# Side-chain swaps in a nanobody against a putative Se/S carrier protein

The target was the putative Se/S carrier protein-like domain-containing protein of Denitrobacterium detoxificans, possibly a single domain of it.

Target sequence: MRLFSGKTETALVVAFDSTASAFAFSDAAGPAGIEGRLVPTPRSLSAGCGMAWRGAPASRESVESLLAAEGIDDARIALLQLK

Starting nanobody (VHH): EVQLVESGGGLVQAGGSLRLSCAASGFTLSNSPGTWYRQAPGKEREWVAAIKPDGTTNYADSVKGRFTISRDNSKNTVYLQMNSLKPEDTAVYYCNVLVFRRGGPPDLYWGQGTQVTVSS

Backbone model:
């Protein structure tokens, strides 16, 4: 039986300076089969537009490749312990 | 079997040109973005250029105006034309292709790399 509820997991987080970049990435990620979702930027990262994308750590290389393909140059990638 | 094979690397003097090729086999490249990266000795791998299926291209600032990425879907190949080469361009160049799938994560394929050496 668990005595606490403070579990965290490692998540891949992409923070953006602009809302346009955040939506452009999210719109490309779905058709590419990269699972994730837009979330409020975690407090441990500098807030650009206040919007970030969260996904699985295993997706890091695919995410980097997609960011490059989309020409998104205002993104910061981090692995964070969240929840 | 899926493969990406880079070719076209070599030794060239500063100011020279090389054309790299990334030939895909075992899958069709036409709906996939293609990307070039490079890694110099003792440095982290850095992004160089990308091309989308629709032909849109993007370049790192360090190569813009000197390098041109292109694709030939009939040959299932992505190219990197490198002009006005500098000693700082010396690296192993890797191509990478993101292959979209229905109902799952994309496949990401890497080539083995091709050496480019620019002598001063």
């Amino acid at each position: 039986m668990r005595l606490f509820s403070g579990k965290t997991e490692t998540a891949l987080v992409v923070a953006f300076d602009s809302t346009a970049s955040a939506f452009a990435f999210s719109d490309a990620a779905g058709p590419a089969g990269i699972e994730g979702r837009l979330v409020p930027t975690p407090r441990s990262l500098s807030a650009g537009c206040g919007m970030a994308w969260r996904g699985a750590p295993a997706s890091r290389e695919s995410v980097e490749s997609l960011l490059a393909a989309e020409g998104i140059d205002d993104a910061r990638i981090a692995l964070l312990q969240l929840k | 079997e899926v493969q990406l094979v880079e070719s076209g690397g070599g030794l060239v003097q500063a100011g020279g040109s090389l054309r790299l090729s990334c030939a895909a086999s075992g899958f069709t490249l036409s709906n996939s973005p293609g990307t070039w990266y490079r890694q110099a000795p003792g440095k982290e791998r850095e992004w160089v250029a990308a091309i989308k299926p629709d032909g849109t291209t993007n370049y790192a600032d360090s190569v813009k105006g000197r390098f041109t990425i292109s694709r030939d879907n009939s040959k299932n190949t992505v190219y990197l034309q490198m002009n006005s080469l500098k000693p700082e361009d010396t690296a192993v160049y890797y191509c990478n292709v993101l292959v979209f799938r229905r109902g799952g994560p994309p496949d990401l394929y890497w080539g083995q790399g091709t050496q480019v050496t620019v002598s001063s």

All structures and binding outcomes here came from computer prediction, not from measurement. Residues are numbered sequentially along each chain, without an antibody scheme.

The site was mostly helical, centred on target E61 to G71, with an adjoining patch at A32, G33 and I34. It offered small nonpolar side chains at A68 and A69, a hydroxyl at S65, and negative charges at E61 and E70. The nanobody met it with its framework and its three binding loops, CDR1 to CDR3. Each mutant was made from, and compared with, the best design so far, called the parent.

## P106K

Binder P106, in CDR3, rested against target G33 and I34. With lysine there, the mutant was inferior by the score and was set aside. The model could not place it reliably, so its contacts were unknown. Trading a rigid ring for a flexible, charged chain may have loosened the loop.

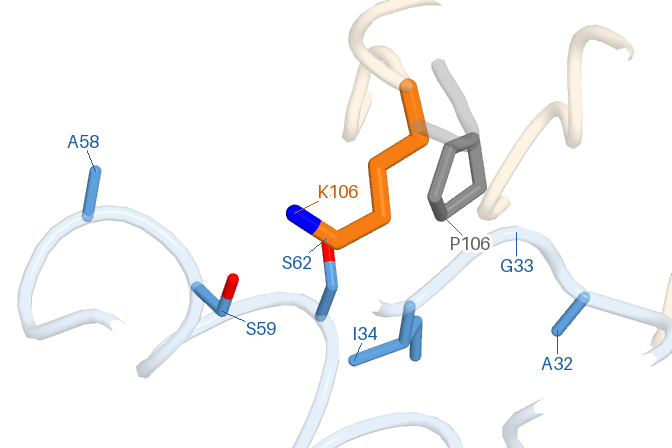
P106K laid onto the parent's pose, with the old side chain gray, the new one orange, and target residues including G33 and I34 blue. Dashes in these pictures mark polar contacts in a single prediction; the text counts only contacts that most of the models share.

## R101F

This swap put an aromatic ring in place of binder R101, a CDR3 residue with no lasting target contact. The model judged the mutant less likely to bind, and the parent stayed. No dependable binding arrangement emerged, so contacts could not explain the loss.

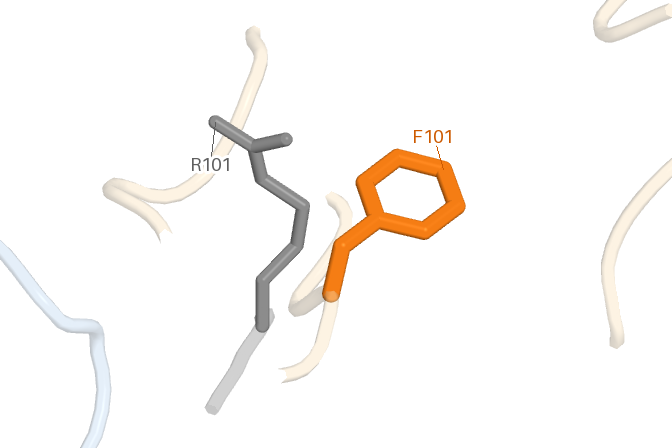
R101F, with no target residue near enough to draw.

## L98F

In CDR3, binder L98 lay against target S62 and L66. Phenylalanine proved inferior by the score, so leucine remained. The mutant's position on the target was uncertain. Both residues are hydrophobic, which suggests that the ring's size or shape was the difficulty.

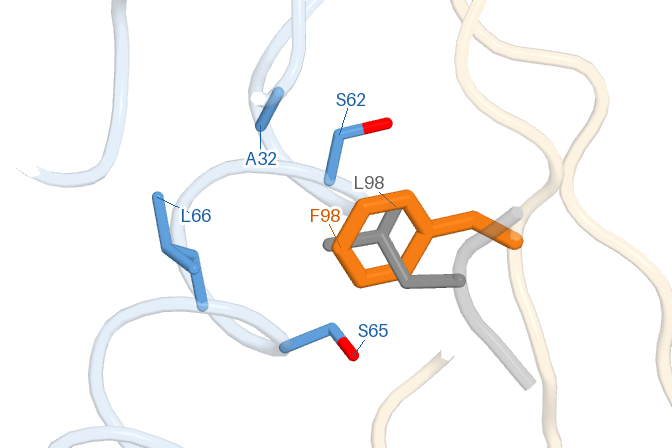
L98F laid onto the parent's pose, beside target A32, S62, S65 and L66.

## P106Y

Tyrosine replaced binder P106, the proline touching target G33 and I34. By the model, binding became less likely, and the swap was dropped. The complex could not be modelled with confidence. Since charged and aromatic replacements both lost ground, proline's compactness or its restraint on the backbone probably mattered.

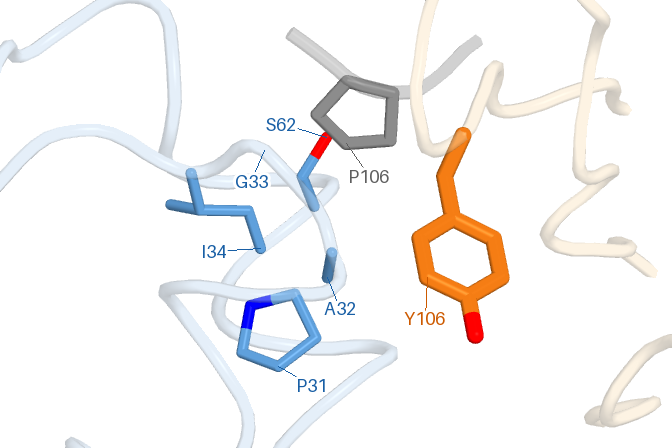
P106Y near target P31, A32, G33, I34 and S62.

## F100P

Binder F100, which leaned on target A32 from CDR3, became proline. The score put this mutant below the parent, and it was discarded. It had no trustworthy placement, but proline could have both removed a nonpolar contact and bent the loop.

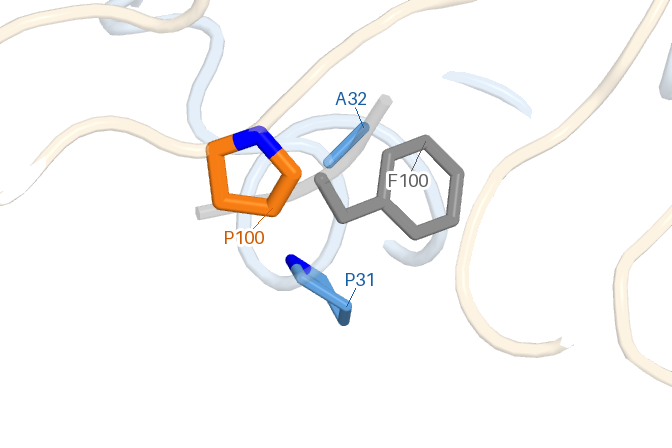
F100P beside target P31 and A32.

## A50Q

The methyl group of binder A50, in CDR2, met target A68. Glutamine made the nanobody less likely to bind, by the model, and was not kept. Its contacts could not be assigned reliably. Where two alanines meet, there may be little room for a longer, polar side chain.

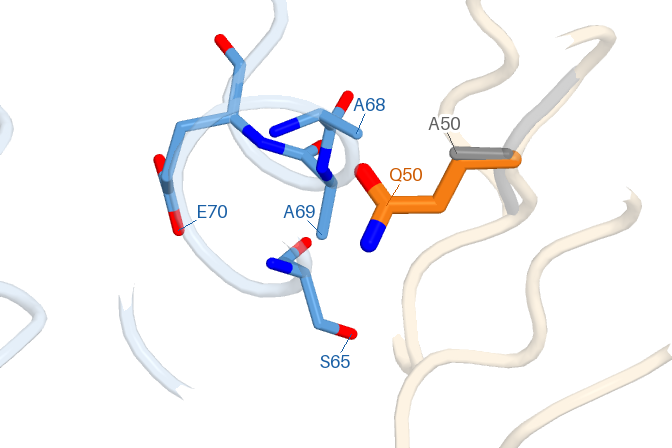
A50Q laid onto the parent's pose, with target S65, A68, A69 and E70.

## G104Y

Binder G104, in CDR3, only grazed target A32 and G33. The tyrosine mutant was inferior by the score, leaving the starting design as parent. The model settled on no convincing complex. Glycine permits backbone angles that other residues resist, and the loop may have needed that freedom.

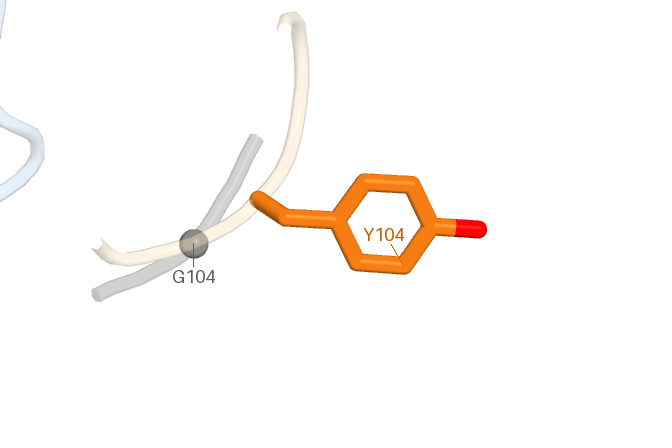
G104Y laid onto the parent's pose, with no target residue close enough to show.

## G34A

This swap added a methyl group to binder G34, a CDR1 residue without a stable target contact. The mutant was superior by the score and became the parent. Alanine made no stable contact either, so any explanation was indirect: it may have steadied the backbone or filled space within the nanobody.

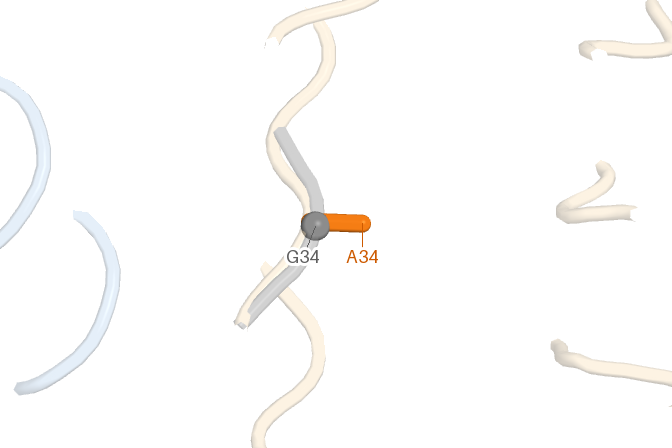
G34A, with no target residue in drawing range.

## P33H on the G34A parent

Binder P33, in CDR1, sat against target A69. Histidine left the design about level by the score, and proline was retained. H33 still touched A69. Binder Y37 gained a hydrogen bond to target S65 and binder A50 gained contact with A68, while binder L98 lost target L66. These changes may have offset one another.

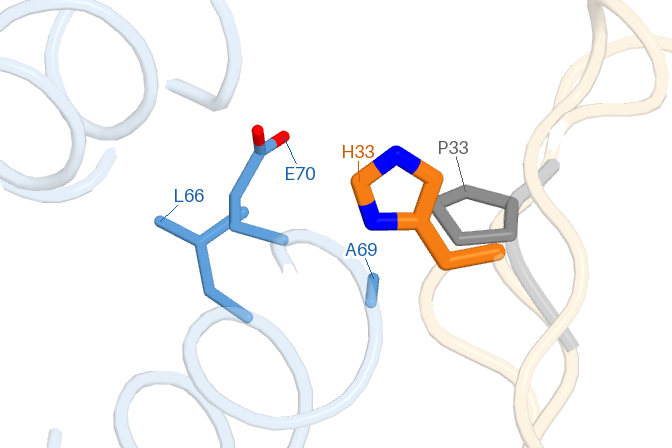
P33H with target L66, A69 and E70.

## V99R

Arginine replaced binder V99, a CDR3 residue that had no persistent contact with the target. The model rated this mutant more likely to bind, and the swap was carried forward with G34A. R99 did not engage the target, but its neighbour L98 gained contact with target S65. A subtle adjustment of the loop was one possible cause.

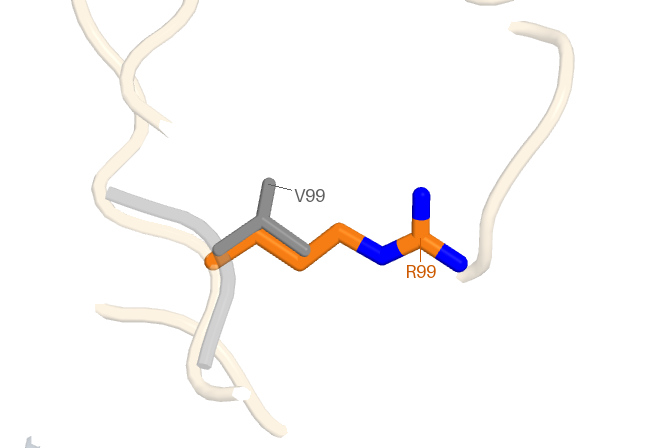
V99R, with no target residue near enough to appear.

## P33H on the G34A+V99R parent

In this parent too, binder P33 touched target A69. Histidine was inferior by the score and was not adopted. It kept the A69 contact, and the earlier changes at binder Y37, A50 and L98 recurred, joined by a hydrogen bond from binder W110 to target E61. Losing the packing on target L66, or proline's rigidity, may have outweighed the added bonds.

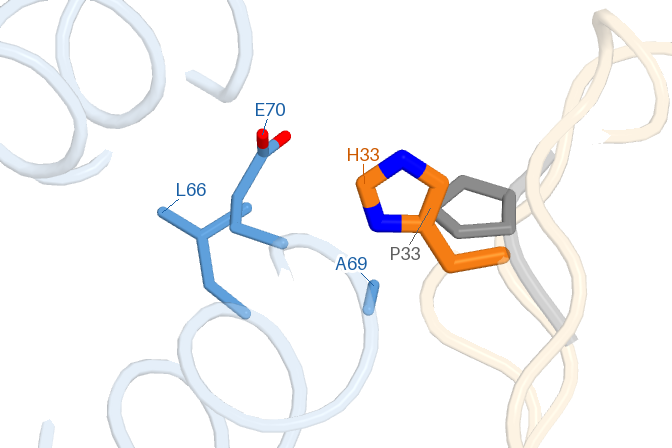
P33H beside target L66, A69 and E70.

## K52R

Binder K52, in CDR2, lay along target A69 and E70 and formed a salt bridge with E70. Arginine, which carries the same charge, was far inferior by the score, so lysine stayed. R52 kept the salt bridge and the A69 contact but no longer packed against E70. Its broad, flat tip probably fitted less well, suggesting that charge alone was not enough.

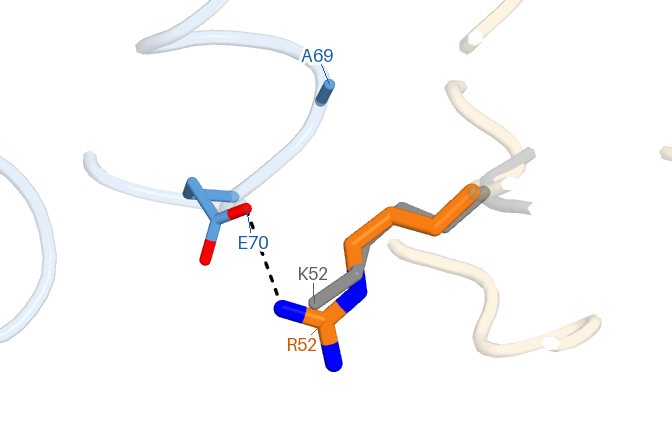
K52R with target A69 and E70.

## T35V

Binder T35, in CDR1, only brushed target S65 and A68. Valine, similar in shape but with a methyl in place of the hydroxyl, made the design far more likely to bind, by the model. This mutant became the parent.

V35 packed against both S65 and A68, and binder Y37 gained hydrogen bonds to the side chain and backbone of S65. Binder A50 shifted from target A69 to A68, while binder L98 lost its S65 contact. A fully nonpolar side chain probably seated better on this alanine-rich helix, since burying a hydroxyl without a partner is costly.

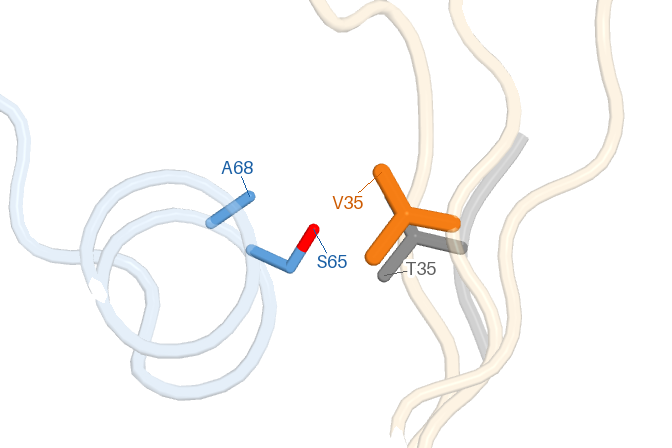
T35V beside target S65 and A68.

## P33H on the G34A+T35V+V99R parent

Here binder P33 made only glancing contact with target A69. Swapping it for histidine gave a mutant far inferior by the score, and the parent stood. H33 packed against A69, but binder V35 lost its packing on S65, Y37 lost its bond to the S65 side chain, and L98 lost target L66.

The L66 contact disappeared in every P33H mutant, so histidine may have disturbed the seating of the helix each time. The cost depended on the parent, perhaps because a closer fit had more to lose.

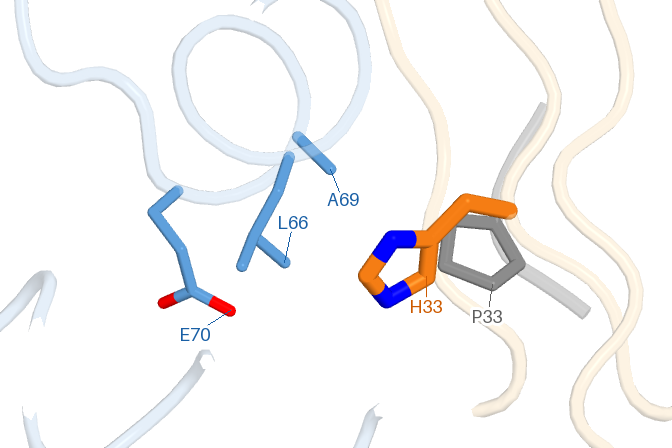
P33H and nearby target L66, A69 and E70.

## P53T

Threonine replaced binder P53, which followed K52 in CDR2 and had no regular target contact. Binding was less likely, by the model, and the swap was rejected. T53 also stayed off the target. Binder V35 and A50 gained contact with target A69, and binder W47 with G71, but target S65 lost its packing with V35 and its hydrogen bonds with Y37. Proline may have held CDR2 in a shape that kept the interface aligned.

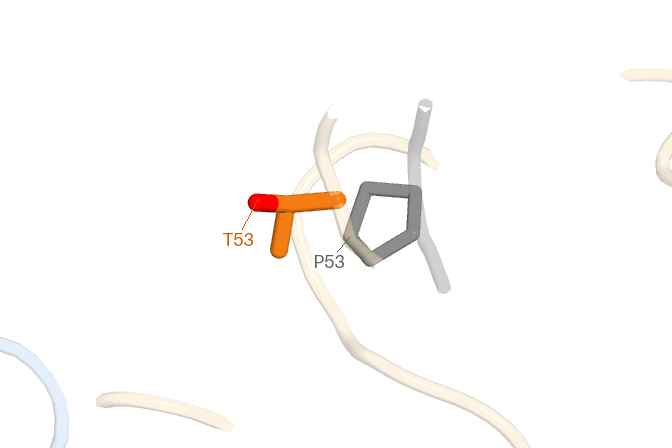
P53T, with no target residue close enough to draw.

## L29I

Binder L29, in CDR1, had no sustained target contact and was changed to its isomer isoleucine. The score was essentially unchanged, so leucine was kept. I29 likewise made no sustained contact, consistent with a mild swap away from the interface.

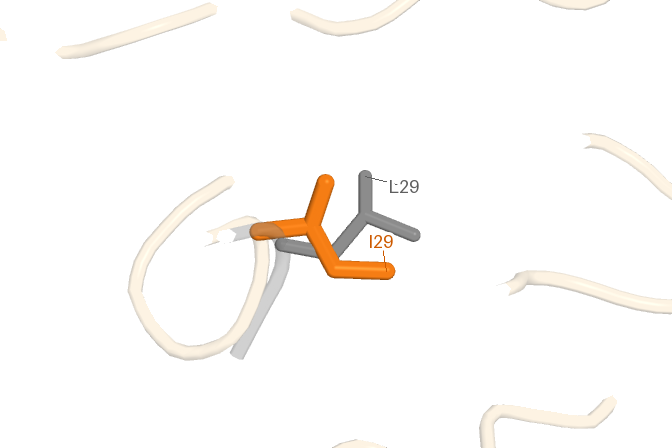
L29I, with no target residue within drawing distance.

## The best design: G34A+T35V+V99R

The best design was far superior to the start by the score, and its interface was predicted with confidence.

Final sequence: EVQLVESGGGLVQAGGSLRLSCAASGFTLSNSPAVWYRQAPGKEREWVAAIKPDGTTNYADSVKGRFTISRDNSKNTVYLQMNSLKPEDTAVYYCNVLRFRRGGPPDLYWGQGTQVTVSS

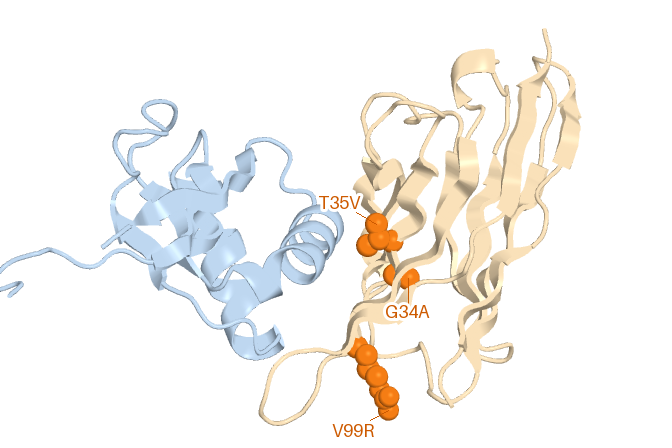
The final complex, with the target pale blue, the binder pale orange, and the side chains changed by G34A+T35V+V99R as orange spheres.

## What this target wanted from a binder

The predictions favored compact nonpolar side chains against the target helix: binder V35 on S65 and A68, A50 on A68, and L98 on S62 and L66. Framework W47 also covered A68, while binder F100 and P106 covered the patch from target A32 to I34.

Polar partners completed the modelled interface. Target S65 formed hydrogen bonds with binder Y37 and N96, and the A69 backbone with binder N58. Target E70 paired with binder K52, and target E61 made a salt bridge with binder R45 and a hydrogen bond with W110. Away from direct contact, the model preferred alanine at binder position 34 and arginine at 99.

The predictions disfavored the bulkier residues tried at binder positions 50 and 98, arginine at 52, proline at 100 and phenylalanine at 101. They also favored keeping binder P33, P53, G104 and P106, which probably shaped the loops. The clearest predicted gain came from a small change, exchanging a hydroxyl for a methyl where the binder faced the helix.